Designing a minibinder against an Alteromonas DNA-binding domain

A methionine at the very start of the target chain marks this site, its flexible, oily side chain lying near a patch of helices and loops. The target is a methylated-DNA-[protein]-cysteine S-methyltransferase DNA binding domain-containing protein from Alteromonas, and the binder has 94 residues. Every structure here is computed, and every verdict rests on a predicted interface instead of a binding measurement.

Target sequence: MNWEDTLIKIQNDVPPGKVTTYKEIALWAFGNPMGTQAVTAMLKAAVSAEPTNALLTNRVIPESGKLADPNGQVSQLLDEGVPMHNGVVDMKRASIVRF

Starting binder: DLGLEIYLKMEEIYKKYKDLVTEREFALVFMWPQAGLDADYDDEEHFMMMVNELAKQMVKLPKEVQEEIVKMLKDVGYNPRFIKELEEELKKRN

Modelled complex:
């Protein structure tokens, strides 16, 4: 439930160049893939508390790969080598972490 | 931001009652007020599915904790129809 545990999970399992999804975090944190809105609120709370937490939360993306680009997400993921075109992650080529 | 406010207030409730509930028990409830923000109020099946799932998990918590969650939803201005249906389902299930 707390966002600190989620950030530790991302730090350990989702290194630069990889991504995970809101659905995967929801499964891991709440045992239910329908919890994506709760993940959104959790990650917002993390960045609100400390803006540099965006370095970890930026690696969480929607299943569509279409980025809202909060906190410089597109630029960061491009620099990390995540396959993208026109600000949309190529979900077939991306290294997507499942927990 | 209603989603963020609900997140923070649910954490406050967990902290208050952590001696009565486990983190796992509370996590199973925690997500449903957030999911209910997406409830399709024109689709009765979808709307009631969200209500029923939240009620199903909430009745596993002590009644005092259930009452705190309902009070929180009222205080933040959660949809009144959702709250009404939730209270009715909690009555049936408790």
């Amino acid at each position: 439930m707390n966002w600190e545990d989620t950030l530790i999970k991302i730090q350990n399992d989702v290194p630069p160049g990889k991504v995970t999804t809101y659905k995967e975090i929801a499964l891991w944190a709440f045992g239910n893939p329908m919890g994506t809105q709760a993940v959104t609120a959790m990650l917002k709370a993390a960045v609100s508390a400390e803006p540099t937490n965006a370095l970890l939360t930026n690696r969480v993306i929607p299943e569509s790969g279409k980025l809202a680009d909060p906190n410089g997400q597109v630029s960061q993921l491009l620099d990390e080598g995540v396959p993208m075109h026109n600000g949309v992650v190529d979900m077939k080529r991306a290294s997507i972490v499942r927990f | 931001d209603l989603g963020l406010e609900i997140y923070l207030k649910m954490e406050e409730i967990y902290k208050k009652y952590k001696d009565l509930v486990t983190e796992r028990e509370f996590a199973l409830v925690f997500m449903w007020p957030q999911a209910g923000l997406d409830a399709d109020y024109d689709d009765e099946e979808h709307f009631m599915m969200m209500v029923n799932e939240l009620a199903k998990q909430m009745v596993k918590l002590p009644k005092e904790v259930q009452e705190e969650i309902v009070k929180m939803l009222k205080d933040v201005g959660y949809n009144p129809r959702f709250i009404k249906e939730l209270e009715e389902e909690l009555k049936k299930r408790n």

In the starting model, the binder's first helix meets target M1, W3, A41, M42 and A45. Its second helix runs past target M1 and F30 to Q37 and A38, and its third reaches the target's loop residue M34. Each step makes one mutation in the best design so far and is judged against that design.

What happens when E11S shortens a glutamate in the binder's first helix?

Prediction: Binding is expected to improve, and the mutation is kept. The glutamate rests against target M1, whereas serine makes no lasting contact. A larger side chain here may crowd that methionine.

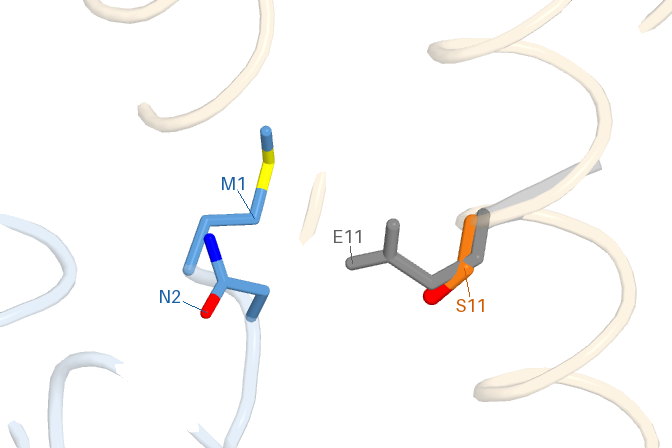
E11S beside target M1 and N2, with the old side chain gray, the new one orange and target residues blue. In every panel, a dashed line is a polar contact in that particular model; only those that persist from model to model count as bonds in the text.

Can methionine stand in for a tyrosine of the same helix, as in Y7M?

Prediction: This is a large predicted loss, so tyrosine stays. Binder Y7 nestles among target W3, A41, M42 and A45 and hydrogen-bonds to the backbone of M1 and W3. With methionine, no reliable bound arrangement emerges, plausibly because it cannot supply those bonds.

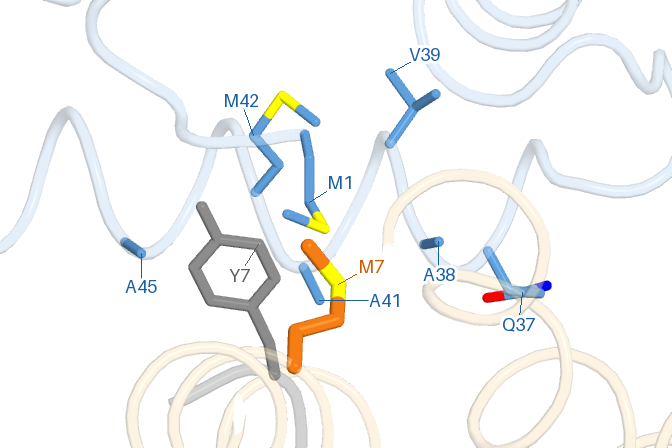
Y7M overlaid on the earlier pose, near target M1, A38, A41, M42 and A45.

What does M49F do by putting a ring on the binder's third helix?

Prediction: The variant is predicted to bind more tightly and is carried forward. The old methionine only grazes target M34, while phenylalanine settles against it. A broad aromatic face probably suits that sulfur-containing side chain.

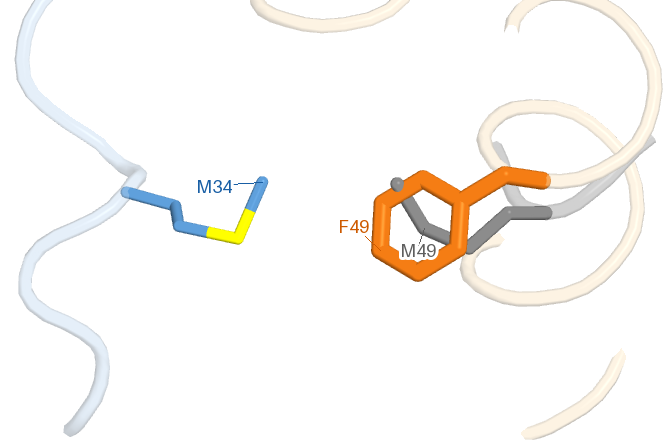
M49F beside target M34.

Does one extra carbon matter when D1E changes the binder's first residue?

Prediction: Predicted binding is reduced, and aspartate remains. From its loop, binder D1 forms a salt bridge with target K44. Glutamate has the same charge but holds no steady contact, suggesting that this pairing also depends on length.

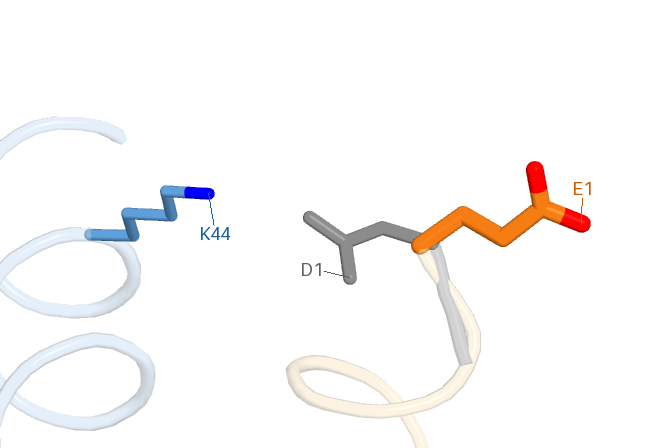
D1E beside target K44.

How about a hydrophobic residue there, with D1I?

Prediction: This is a far poorer predicted binder and is set aside. Isoleucine cannot pair with the charge of target K44, and the binder's placement becomes uncertain. Both replacements point to a preference for a short acid.

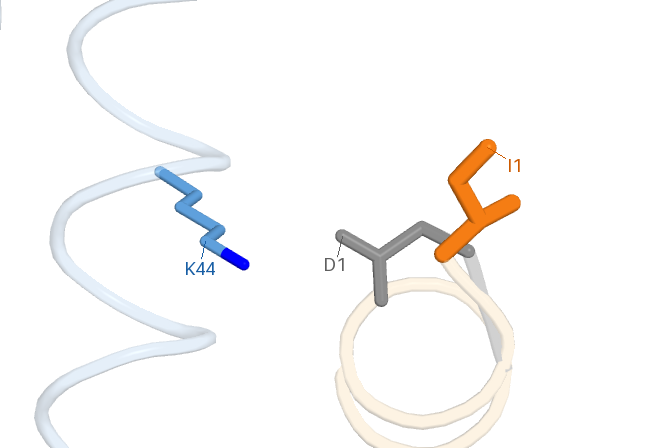
D1I overlaid on the earlier pose, beside target K44.

What follows when F30R brings a positive charge to the binder's second helix?

Prediction: The mutation is expected to reduce affinity sharply and is dropped. The binder's phenylalanine lies against target M1 and the target's own F30, but the arginine variant finds no convincing fit. Burying a charge between these nonpolar groups is likely costly.

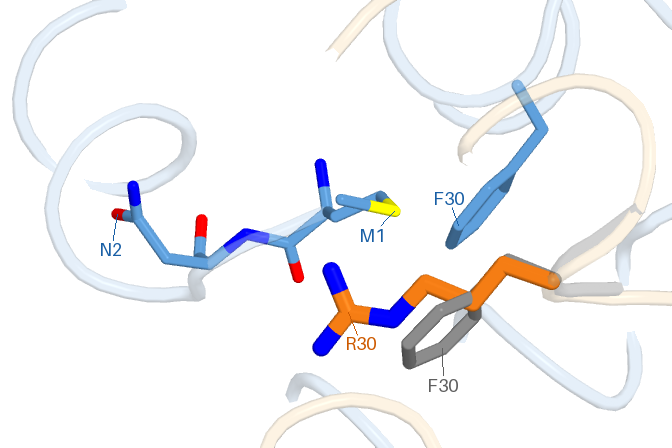
Binder F30R overlaid on the earlier pose, near target M1, N2 and F30.

And if D38R reverses a charge farther along that helix?

Prediction: The variant is predicted to bind more weakly, so aspartate is retained. Both side chains touch target Q37, but only aspartate hydrogen-bonds to it. The glutamine seems better served here by a short hydrogen-bond acceptor.

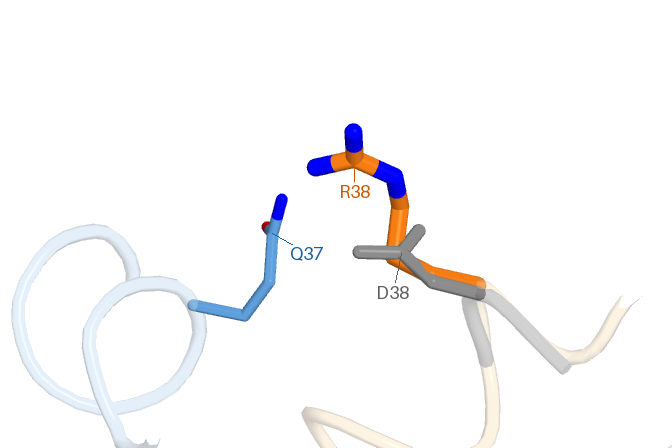
D38R beside target Q37.

What comes of enlarging an alanine in the second helix through A27F?

Prediction: It is a predicted loss, and alanine stays. Alanine touches target M1, and the ring also reaches target A29, F30 and M42. Other contacts appear, including a hydrogen bond from binder R24 to the backbone of target A29, while binder Y14 leaves M1. These mostly added contacts do not explain the loss.

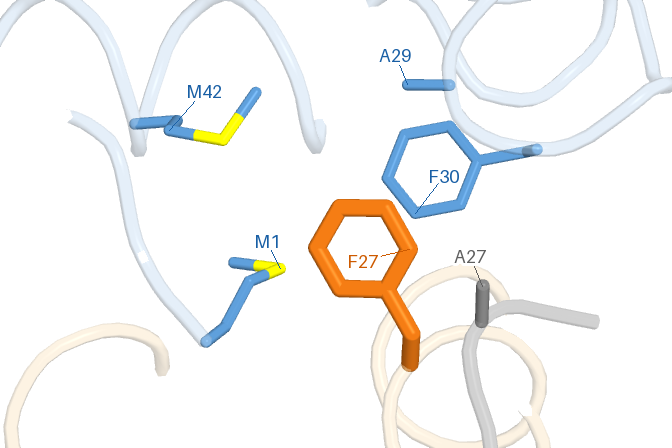
A27F among target M1, A29, F30 and M42.

Back in the first helix, what does a smaller, polar ring do in Y7H?

Prediction: Predicted binding is greatly reduced, and tyrosine is kept. The complex no longer has a dependable arrangement. Histidine can form hydrogen bonds, but it may be too short to reach the backbone of target M1 and W3 as tyrosine does.

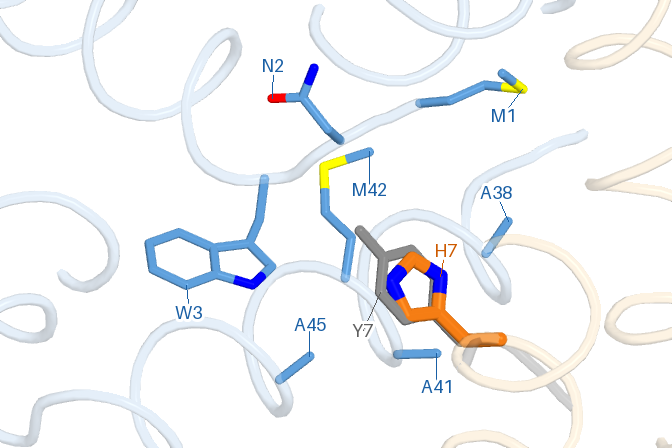
Y7H overlaid on the earlier pose, near target M1, W3, A41, M42 and A45.

How does the second helix respond to a shorter, branched polar residue, Q34T?

Prediction: Predicted binding is essentially unchanged, and the design keeps glutamine. Either residue sits against target Q37 and A38, so this contact apparently does not require the longer side chain.

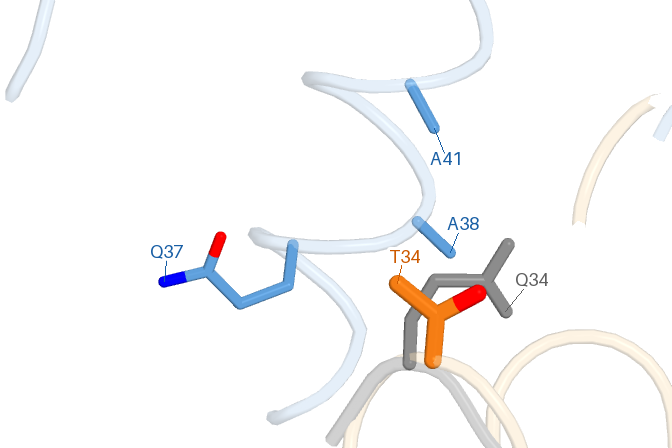
Q34T near target Q37, A38 and A41.

What if F26M trades a ring in that helix for a flexible chain?

Prediction: Expected affinity is about the same, and the mutation is not adopted. Phenylalanine leans on target M1, which the new methionine only brushes. Binder Y14 also loses M1, but binder Y7 gains it, L4 reaches target K44, and E23 hydrogen-bonds to the backbone of target N2. These shifts may offset one another.

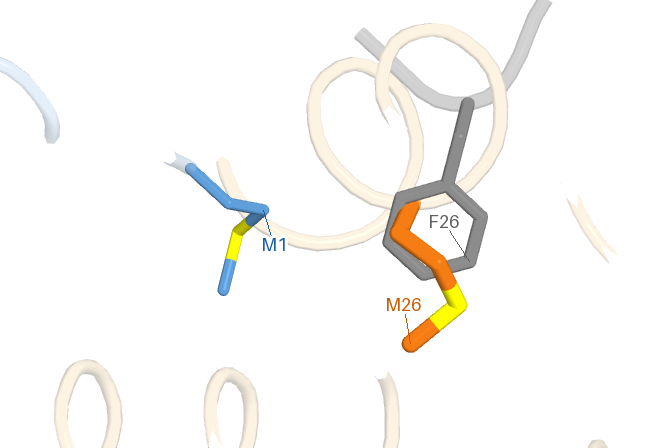
F26M beside target M1.

What happens when Y7F removes the hydroxyl from the first-helix tyrosine?

Prediction: The variant is predicted to bind far more weakly and is discarded. Phenylalanine retains the ring that lies among target W3, A41, M42 and A45, yet no trustworthy placement results. Since only the hydroxyl differs, its hydrogen bonding to the target backbone appears central.

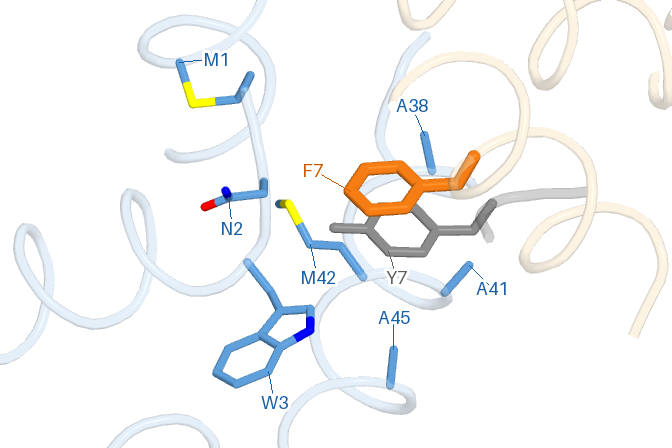
Y7F near target M1, W3, A41, M42 and A45.

What does E23A do by taking an acid off the second helix?

Prediction: This is a poorer predicted binder, so glutamate remains. Binder E23 sits near the similarly charged target D5, while alanine has no lasting contact. Binder L4 gains target K44, binder F30 gains target A38, and binder Y14 loses target M1. Relieving repulsion should help, so the contacts leave this loss unexplained.

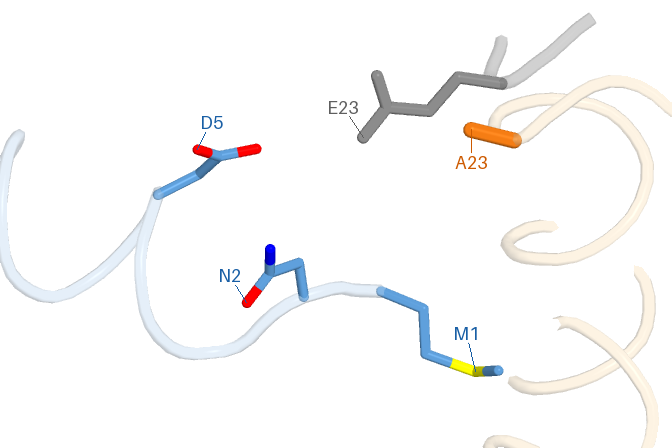
E23A near target M1, N2 and D5.

And if F30Y adds a hydroxyl to a ring in that helix?

Prediction: This is a large predicted gain, giving a new best design so far. Tyrosine keeps the contacts with target M1 and F30, and also rests against target A38 and hydrogen-bonds to its backbone. That bond plausibly fixes the ring in place. Elsewhere, binder L4 meets target K44, binder Y7 touches target M1, and binder E23 hydrogen-bonds to the M1 backbone, while binder Y14 and M31 leave target M1 and M34, respectively.

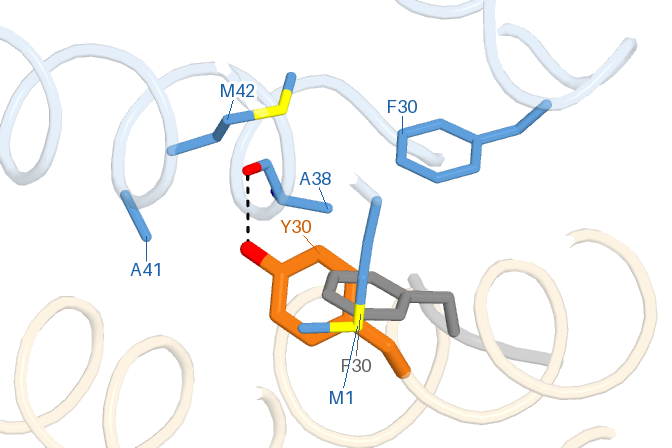
Binder F30Y among target M1, F30, A38, A41 and M42.

How does leucine fare in place of the second-helix glutamate, in E23L?

Prediction: The mutation is expected to reduce affinity and is not kept. Leucine removes the like charge near target D5, but only skims target M1 and cannot make glutamate's hydrogen bond to its backbone. Binder L4 also loses target K44, while binder M31 regains target M34. With alanine losing too, a polar group seems preferred near the start of the target chain.

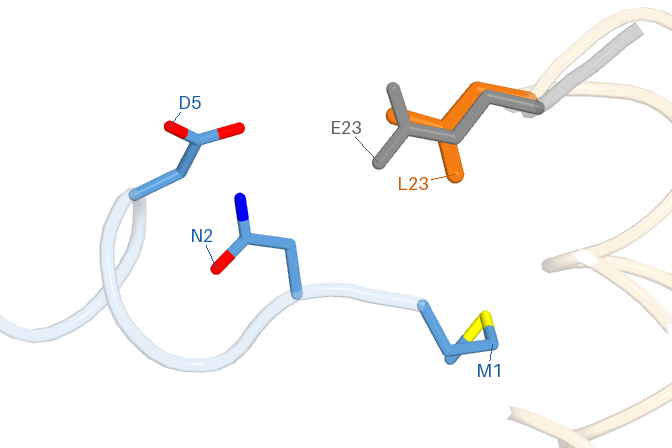
E23L near target M1, N2 and D5.

What does S11I bring by placing a branched, oily residue in the first helix?

Prediction: Predicted binding is reduced, and serine stays. Serine scarcely reaches target M1, whereas isoleucine presses against it. Binder M31 regains target M34, but binder Y7 loses its packing against M1 and binder E23 its hydrogen bond there. Like the original glutamate, isoleucine may crowd the methionine.

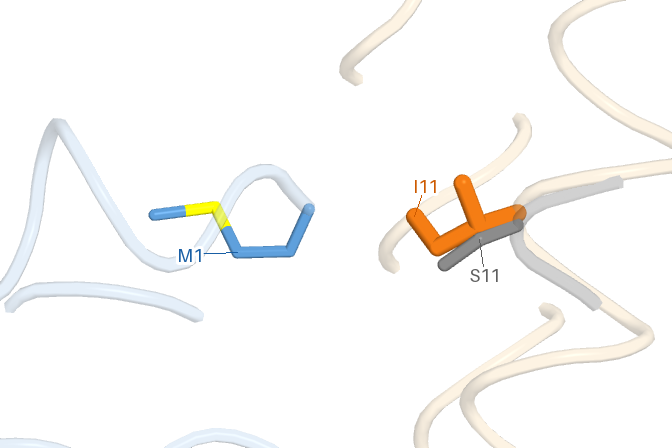
S11I beside target M1.

What follows when W32R swaps a second-helix tryptophan for arginine?

Prediction: The result is a far poorer predicted binder, so tryptophan is retained. Its broad ring lies against target M34, and with arginine the binder has no well-defined position. A charged group is probably a poor partner for that methionine.

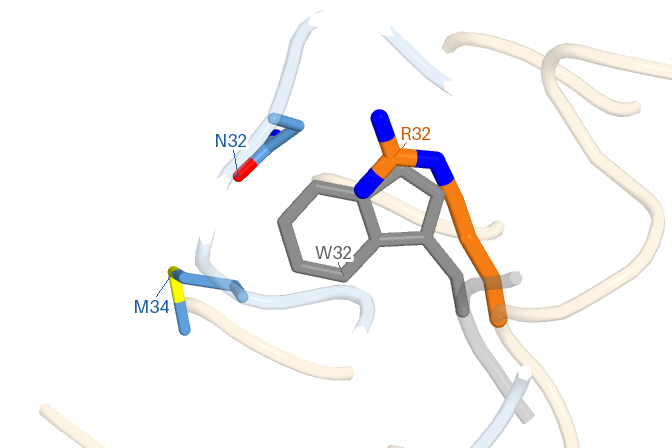
W32R overlaid on the earlier pose, near target N32 and M34.

The best design overall carries E11S, M49F and F30Y. It is predicted to bind far more tightly than the starting binder, and its interface is modelled with confidence.

Final binder: DLGLEIYLKMSEIYKKYKDLVTEREFALVYMWPQAGLDADYDDEEHFMFMVNELAKQMVKLPKEVQEEIVKMLKDVGYNPRFIKELEEELKKRN

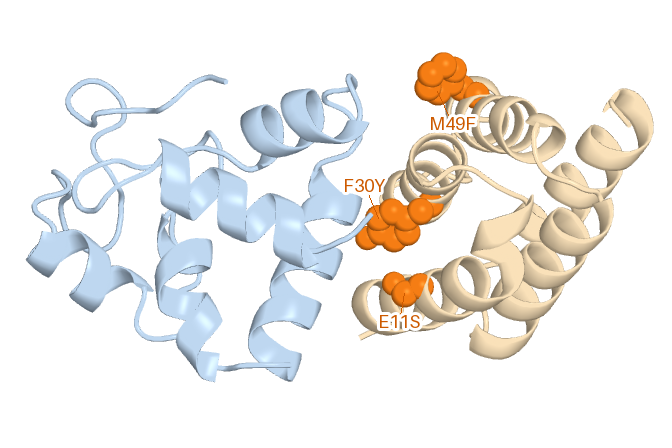
The final complex, with the target pale blue, the binder pale orange and the side chains changed by E11S, F30Y and M49F as orange spheres.

The predictions favor tyrosines at binder positions 7 and 30, each laying its ring against nonpolar target residues and hydrogen-bonding to the target backbone, at M1 and A38 respectively. They favor aromatic side chains at binder positions 32 and 49 against target M34, and aspartates at binder positions 1 and 38 for target K44 and Q37. Near target M1, they prefer small residues at binder positions 11 and 27 and glutamate at 23, while position 26 tolerates methionine. Binder position 34 likewise tolerates threonine. They argue against removing the hydroxyl of binder Y7, replacing the contacting acids, putting arginine against the target's methionines, or adding bulk simply to make more contacts.